# Antibody Fv design against a bacterial RNA-binding S4 domain-containing protein

Target sequence: MNEVRIKDAYIKLDQALKLSGACDLGSDAKYAIQGGKVSVNGEVEERRGRKLHPGDCFSFDGHDYRIVGA

Starting Fv, numbered sequentially along each chain: VH: QVQLVQSGGEVKKPGASVKVSCKASGYTFTDDPLSWVRQAPGQGLEWMGWINPLYDATNYEQKFQGRVTMTTDTSTGTAYMELRSLTSDDTAVYYCARAKEIKRDGDAGRYFDVWGQGTTVTVSS VL: DIQLTQSPDSLAVSLGERATINCKSSQSFDLFFGGDKRLAWYQQKPGQPPKLLIYWASDRASGVPDRFSGSGSGTDFTLTISSLQAEDVAVYYCQQKRFATYTFGGGTKVDIK

The two are predicted to dock like this:
Amino acid sequence: MNEVRIKDAYIKLDQALKLSGACDLGSDAKYAIQGGKVSVNGEVEERRGRKLHPGDCFSFDGHDYRIVGA
Amino acid sequence: QVQLVQSGGEVKKPGASVKVSCKASGYTFTDDPLSWVRQAPGQGLEWMGWINPLYDATNYEQKFQGRVTMTTDTSTGTAYMELRSLTSDDTAVYYCARAKEIKRDGDAGRYFDVWGQGTTVTVSS
Amino acid sequence: DIQLTQSPDSLAVSLGERATINCKSSQSFDLFFGGDKRLAWYQQKPGQPPKLLIYWASDRASGVPDRFSGSGSGTDFTLTISSLQAEDVAVYYCQQKRFATYTFGGGTKVDIK
Repeated sequence: MNEVRIKDAYIKLDQALKLSGACDLGSDAKYAIQGGKVSVNGEVEERRGRKLHPGDCFSFDGHDYRIVGA
Repeated sequence: QVQLVQSGGEVKKPGASVKVSCKASGYTFTDDPLSWVRQAPGQGLEWMGWINPLYDATNYEQKFQGRVTMTTDTSTGTAYMELRSLTSDDTAVYYCARAKEIKRDGDAGRYFDVWGQGTTVTVSS
Repeated sequence: DIQLTQSPDSLAVSLGERATINCKSSQSFDLFFGGDKRLAWYQQKPGQPPKLLIYWASDRASGVPDRFSGSGSGTDFTLTISSLQAEDVAVYYCQQKRFATYTFGGGTKVDIK
């Protein structure tokens, strides 16, 4: 399980994709999310601004990520 | 100038773990992820994963998931790679490499522009 | 995942002659993001870590001699050494990143004939 450790209350989905290296550009993340290729907590998510809190998970291209708190 | 200096070589028995360090200098440590790449004797390069020190965001290659942990210590500018449950197939030189962002009109990519000197890990009974 | 197939596996070239190395990707990025030139080349001399030669298919990294050039787009990429020098004896690797995953080609060994 890959992790993204945040200090804030949440991170937006498109930012998490870029930070993890799953996407290099905002346009890559937009394409992936709006194309229905990203899941959050097992459900397809098409909103780039979806807020992810500690304990949330997202999946893309066969990789899984968990948001962890400080 | 940018440097990545790795810890010294290690000899391990099967079933043990190894933790390799990579100390970065000459740049802002949180600006770029560090990748770990290994090379078995006489073989090609194998990407293991990376860690972005900003938010400690990791991506592990699937074959290593469950056996590898990558961490950083931002106060010292040091990255670590721990590989557990070693077998003789894990005998290799382990490299850290900076994944430098290089921008181009409307595009961006990350390329391994600086490499550590390598750490030889030998797993034998 | 991407597969990168390099050809040939090994190559012997006389000093001063042209060496040509091919890398074929199983997938093109232009279908997803228009990134049809996202490919790098690395040089690894015996006993040394790899060194970045080319990024974005054709751009030379700092300090790389002009005899090294890269070309191609989509799925077919080429590294050319226009006039092979003794110090160019090495293994050359192509590399792409697709989403979170980096993939290296299998390598091409270049020797002097």

All structures and binding outcomes here are predictions from modeled interfaces, not measurements.

## 1. Light-chain F99W

Light-chain F99W is favored by the calculation and becomes the incumbent. Phe99, in CDR-L3, packs against target Phe60 and Asp61. Tryptophan keeps both contacts and also reaches target Cys23 and Ala32, suggesting that its larger ring fills this partly nonpolar patch better.

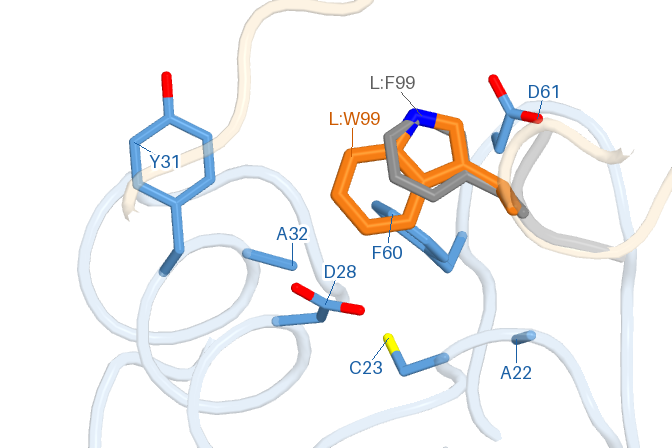
Light-chain F99W near target Cys23, Ala32, Phe60 and Asp61, with the old side chain gray, the new one orange and target residues blue. The close-ups each come from a single predicted structure, whose polar contacts are dashed; the discussion ignores those that don't recur across predictions.

## 2. Heavy-chain D56E/N59F

The calculation disfavors heavy-chain D56E/N59F, both in CDR-H2. Position 56 only grazes the target with either acid. Asn59 hydrogen-bonds to target Tyr65 and the Ser20 backbone, whereas phenylalanine can only pack, here against target Asn2, His63 and Tyr65. The lost bonds may explain the result, but neither substitution is tested alone.

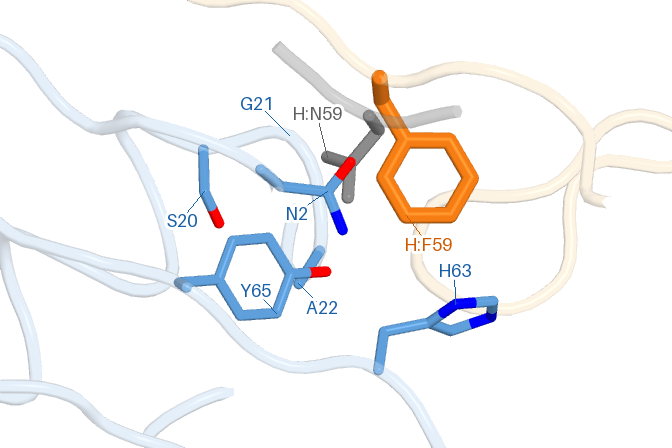
Heavy-chain N59F with target Asn2, Ser20, His63 and Tyr65.

## 3. Heavy-chain D107G

Heavy-chain D107G makes no clear difference to the calculation, so the incumbent stays. This CDR-H3 position only brushes target Leu25 before and after, so the aspartate side chain probably contributes little.

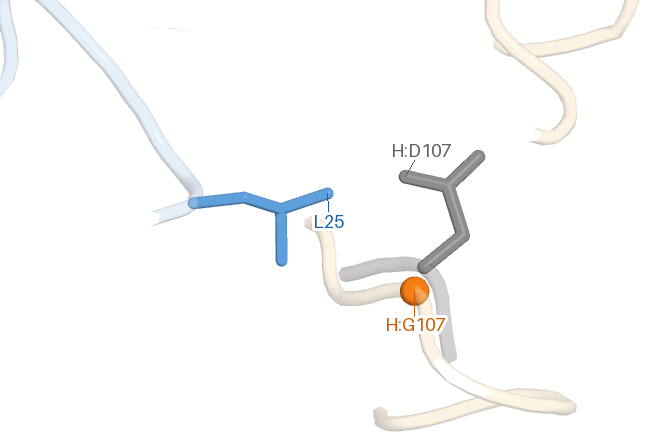
Heavy-chain D107G beside target Leu25.

## 4. Light-chain W99V

Light-chain W99V is disfavored. Valine touches target Ala22, Phe60, Asp61 and His63 but does not reach Cys23 or Ala32. The pose shifts, and CDR-H2 loses hydrogen bonds to the backbone of target Arg5, Leu19 and Ser20. The large ring appears to help hold the whole Fv in place.

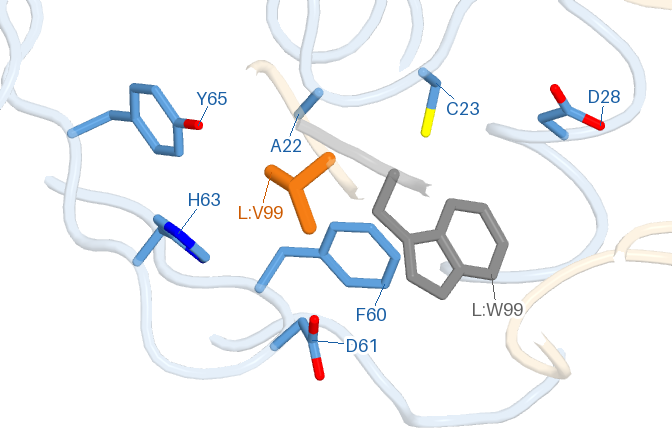
Light-chain W99V with target Ala22, Cys23, Phe60, Asp61 and His63.

## 5. Heavy-chain Y55V/D56P

With heavy-chain Y55V/D56P the prediction is about level, and the incumbent is kept. Val55 retains the tyrosine's packing on target Leu19, while Pro56 takes over the packing and backbone hydrogen bond with target Arg5. The loop seems able to make these contacts in more than one way.

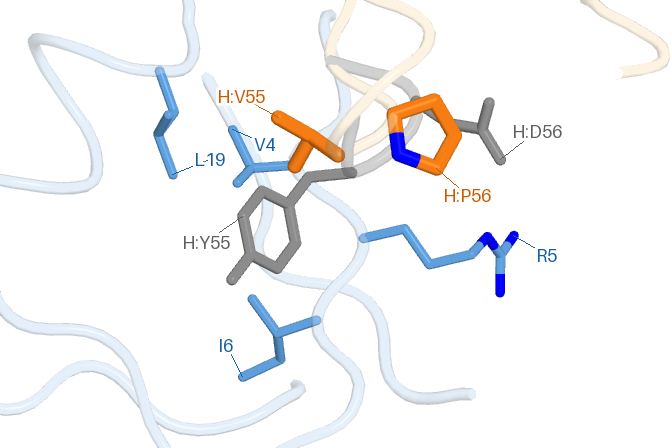
Heavy-chain Y55V/D56P near target Arg5 and Leu19.

## 6. Light-chain K97D

The calculation disfavors light-chain K97D. Lys97, in CDR-L3, forms a salt bridge with target Asp24 and a hydrogen bond to the target Gly21 backbone. Aspartate loses both and lies near target Asp28, while the pose shifts and CDR-H2 loses bonds to target Leu19 and Ser20. Charge repulsion at this acidic patch is a likely cause.

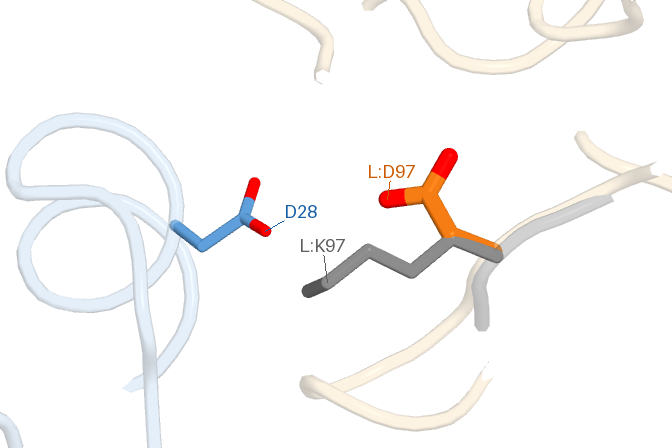
Light-chain K97D near target Asp28, with the old binder laid onto the new pose.

## 7. Heavy-chain P33F/light-chain F33P

Heavy-chain P33F/light-chain F33P is favored, and both substitutions pass into the incumbent. In CDR-H1, phenylalanine packs on target Ser20 and Gly21, where proline had no stable contact. In CDR-L1, proline gives up only a glancing contact with target Asp28.

Light-chain Lys97 and Trp99 also gain contacts, although heavy-chain Asn59 loses its bond to target Ser20. A ring lying against these small target residues plausibly helps, but the two substitutions' effects cannot be separated.

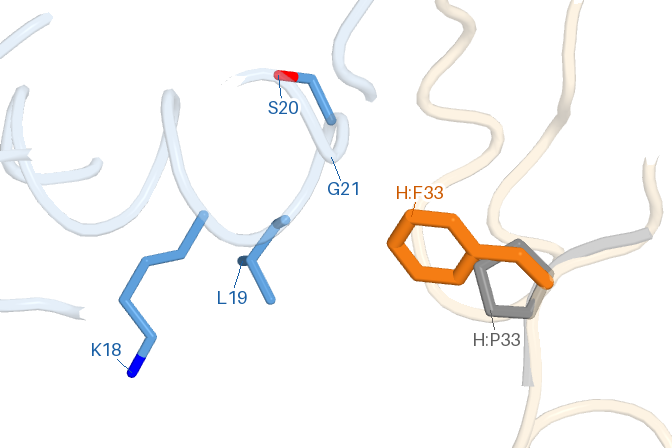
Heavy-chain P33F beside target Ser20 and Gly21.

## 8. Heavy-chain A57G

Heavy-chain A57G is strongly disfavored by the calculation. The alanine methyl in CDR-H2 packs against target Val4 and Ser20, while glycine merely grazes target Glu3. Heavy-chain Thr58 and Tyr60 each lose a hydrogen bond too. Removing the methyl probably leaves a gap and loosens the loop.

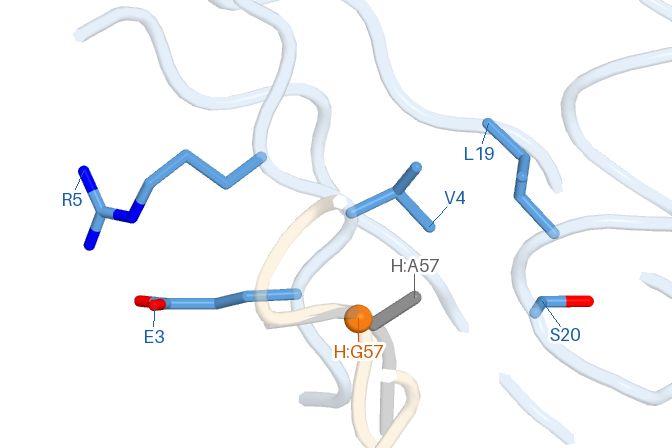
Heavy-chain A57G with target Glu3, Val4 and Ser20.

## 9. Light-chain A100Y

The calculation strongly disfavors light-chain A100Y. Ala100, in CDR-L3, packs on target Ala22 and His63, and its backbone bonds to target Asp61. Tyrosine loses that bond but touches more of the target, including Phe60 and Tyr65, and hydrogen-bonds to Ser20.

Meanwhile, heavy-chain Trp50 loses its bond to target Ser20, and heavy-chain Ala57 loses its packing. The bulky ring seems to make its contacts at the expense of more useful ones.

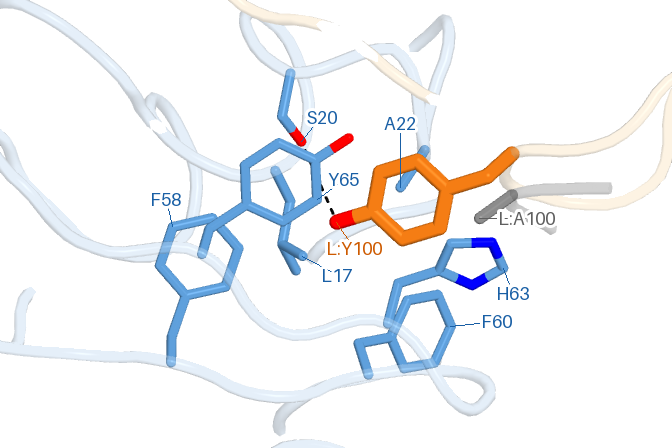
Light-chain A100Y among target Ser20, Ala22, Phe60, His63 and Tyr65.

## 10. Heavy-chain L34I/G106L

The heavy-chain L34I/G106L mutant is disfavored. Position 34 in CDR-H1 has no stable target contact either way, and position 106 in CDR-H3 stays in marginal contact with target Leu25. Light-chain Ala100 and Thr101 lose hydrogen bonds to target Asp61, but contacts at the substituted sites do not explain the result.

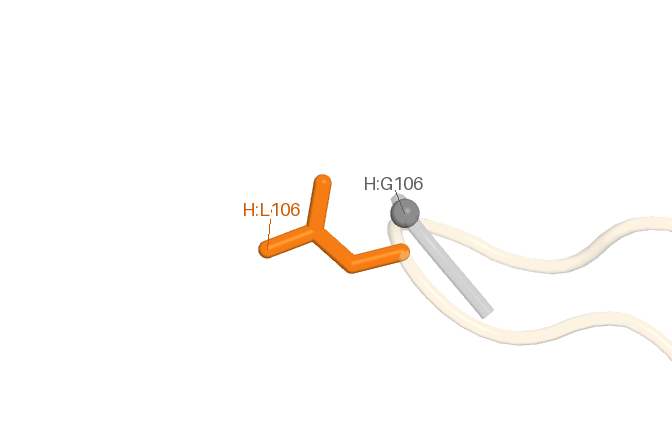
Heavy-chain G106L, with no target residue close enough to be drawn.

## 11. Light-chain L31F/G34R

The calculation is indifferent to light-chain L31F/G34R in CDR-L1, so neither substitution is kept. Phe31 packs on target Tyr31, replacing a hydrogen bond from the leucine backbone. Where glycine had no stable contact, Arg34 packs on target Leu25, hydrogen-bonds to Ser27 and forms a salt bridge with Asp28. These gains may be offset as light-chain Lys97 and Thr101 each lose a hydrogen bond.

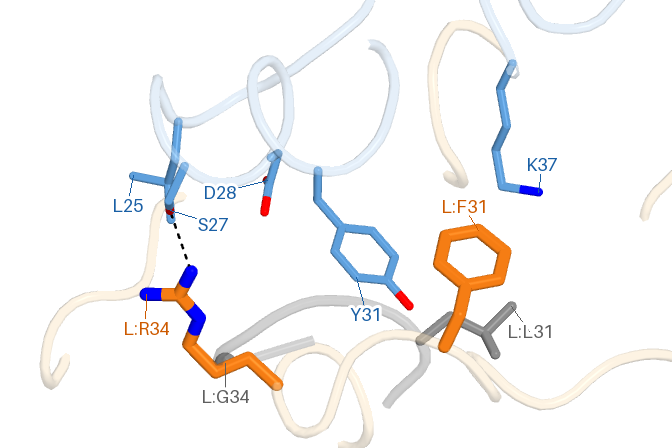
Light-chain L31F/G34R with target Leu25, Ser27, Asp28 and Tyr31.

## 12. Heavy-chain A57D/light-chain F32V

Heavy-chain A57D/light-chain F32V is disfavored by a wide margin. Light-chain position 32 packs on target Asp28 and Tyr31 with either residue. Heavy-chain Asp57 bonds to the target Arg5 backbone but gives up packing on Val4 and Ser20, and heavy-chain Trp50 and Asn52 lose hydrogen bonds. As with glycine, the missing packing at 57 is a likely cause, though F32V may contribute.

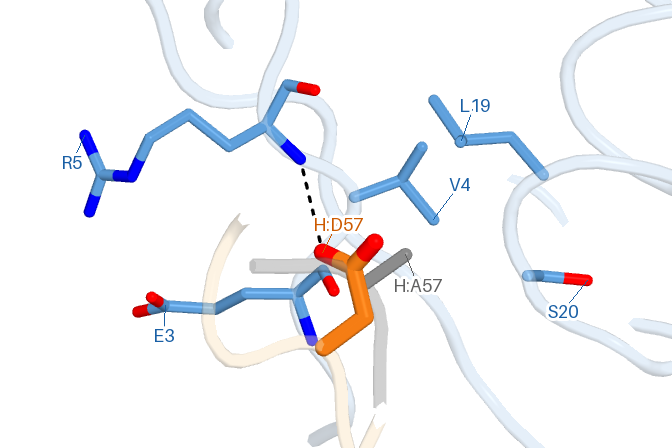
Heavy-chain A57D with target Val4, Arg5 and Ser20.

## 13. Light-chain W99F

Reverting with light-chain W99F is strongly disfavored. In the incumbent, Trp99 spans target Cys23, Asp28, Tyr31, Ala32, Lys37, Phe60 and Asp61, and phenylalanine keeps only the last two. This supports the inference that the site needs the reach of the larger ring.

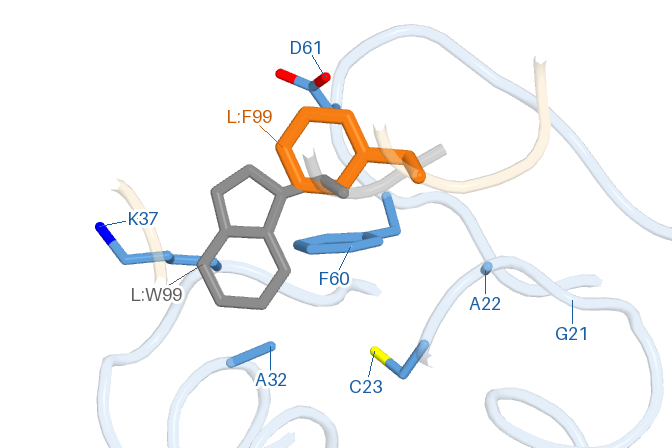
Light-chain W99F with target Cys23, Ala32, Lys37, Phe60 and Asp61.

## 14. Heavy-chain T58I

The calculation disfavors heavy-chain T58I. Thr58, in CDR-H2, pairs backbone to backbone with target Glu3 and makes further hydrogen bonds to target Asn2 and the Glu3 backbone. Isoleucine is also β-branched but keeps only the backbone pairing, which points to the threonine hydroxyl as the useful feature.

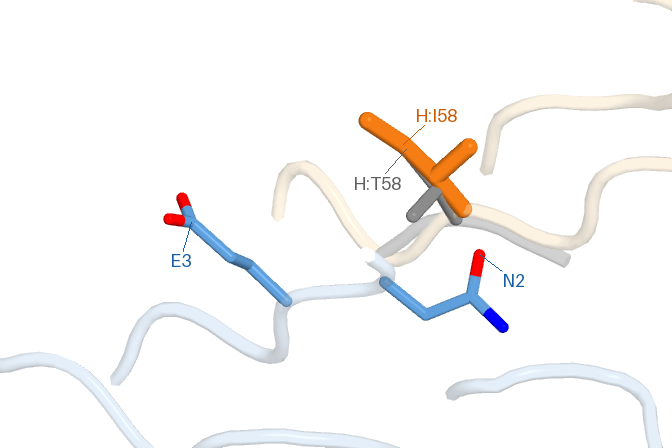
Heavy-chain T58I beside target Asn2 and Glu3.

## 15. Light-chain Y102L

Light-chain Y102L is favored by the calculation and joins the incumbent. Neither residue at this CDR-L3 position makes a stable target contact. Nearby, light-chain Ala100 gains a backbone-to-backbone hydrogen bond with target Ala22 and packs on target Asp61. The benefit is probably indirect, through how the loop settles.

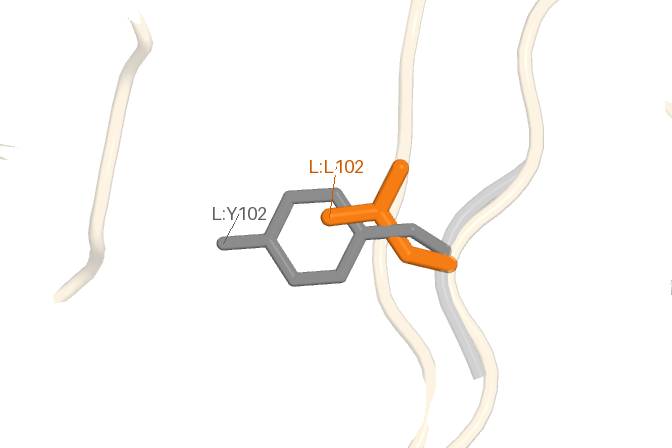
Light-chain Y102L, with no target residue near enough to be drawn.

## 16. Heavy-chain T58K

Heavy-chain T58K is disfavored. Lysine keeps the backbone pairing with target Glu3 and adds a salt bridge to it, but loses threonine's other hydrogen bonds and its packing on target Asn2. Heavy-chain Asp56 also ends up near the like charge of Glu3. As with isoleucine, the loss of the hydroxyl is the likely cost.

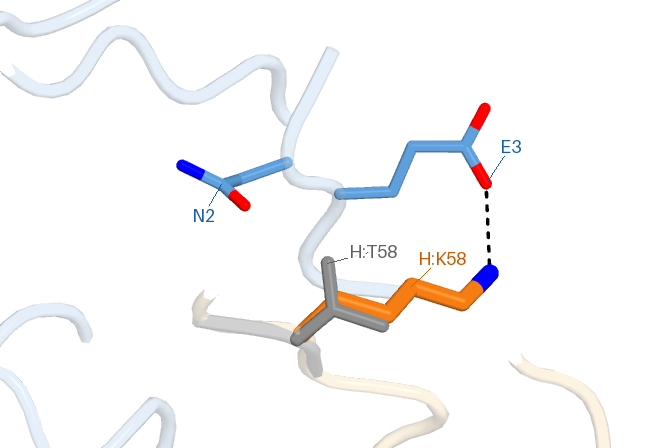
Heavy-chain T58K beside target Asn2 and Glu3.

## Final design

The best design carries heavy-chain P33F and light-chain F33P/F99W/Y102L. The calculation strongly favors it over the starting Fv, and its interface is modeled with confidence.

Final sequence: VH: QVQLVQSGGEVKKPGASVKVSCKASGYTFTDDFLSWVRQAPGQGLEWMGWINPLYDATNYEQKFQGRVTMTTDTSTGTAYMELRSLTSDDTAVYYCARAKEIKRDGDAGRYFDVWGQGTTVTVSS VL: DIQLTQSPDSLAVSLGERATINCKSSQSFDLFPGGDKRLAWYQQKPGQPPKLLIYWASDRASGVPDRFSGSGSGTDFTLTISSLQAEDVAVYYCQQKRWATLTFGGGTKVDIK

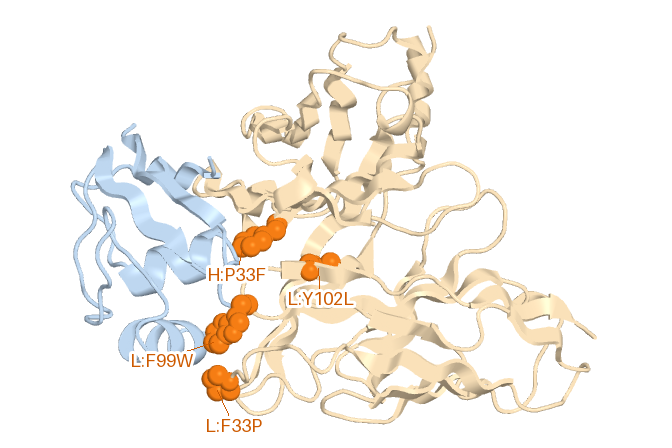
The final complex, with the target pale blue, the binder pale orange and side chains that differ from the start as orange spheres.

## What the predictions favor

CDR-L3 and CDR-H2 carry most of the modeled interface. In the light chain, the predictions favor tryptophan at 99, covering the target from Cys23 and Ala32 to Phe60, and a small alanine at 100 against target Ala22 and His63. Lysine at 97 and the unchanged Arg38 complement the acidic patch of target Asp24 and Asp28. Leucine is preferred to tyrosine at 102, apparently for its effect on the loop.

In the heavy chain, they favor alanine at 57 against target Val4 and Ser20, and threonine at 58 bonding to the target's N-terminal strand. Trp50 and Asn52 bond to the target backbone at Ser20 and Leu19. Phe33 over target Ser20 and Gly21, and Asn59 bonding to target Tyr65, also look useful, though each is tested only in a double mutant.

The predictions argue against a smaller side chain at light-chain 99, a bulky one at 100 or an acid at 97, and against losing the methyl packing at heavy-chain 57 or the hydroxyl at 58. The substitutions tried in CDR-H3 bring no predicted gain, and new contacts tend not to help when they displace established hydrogen bonds and packing.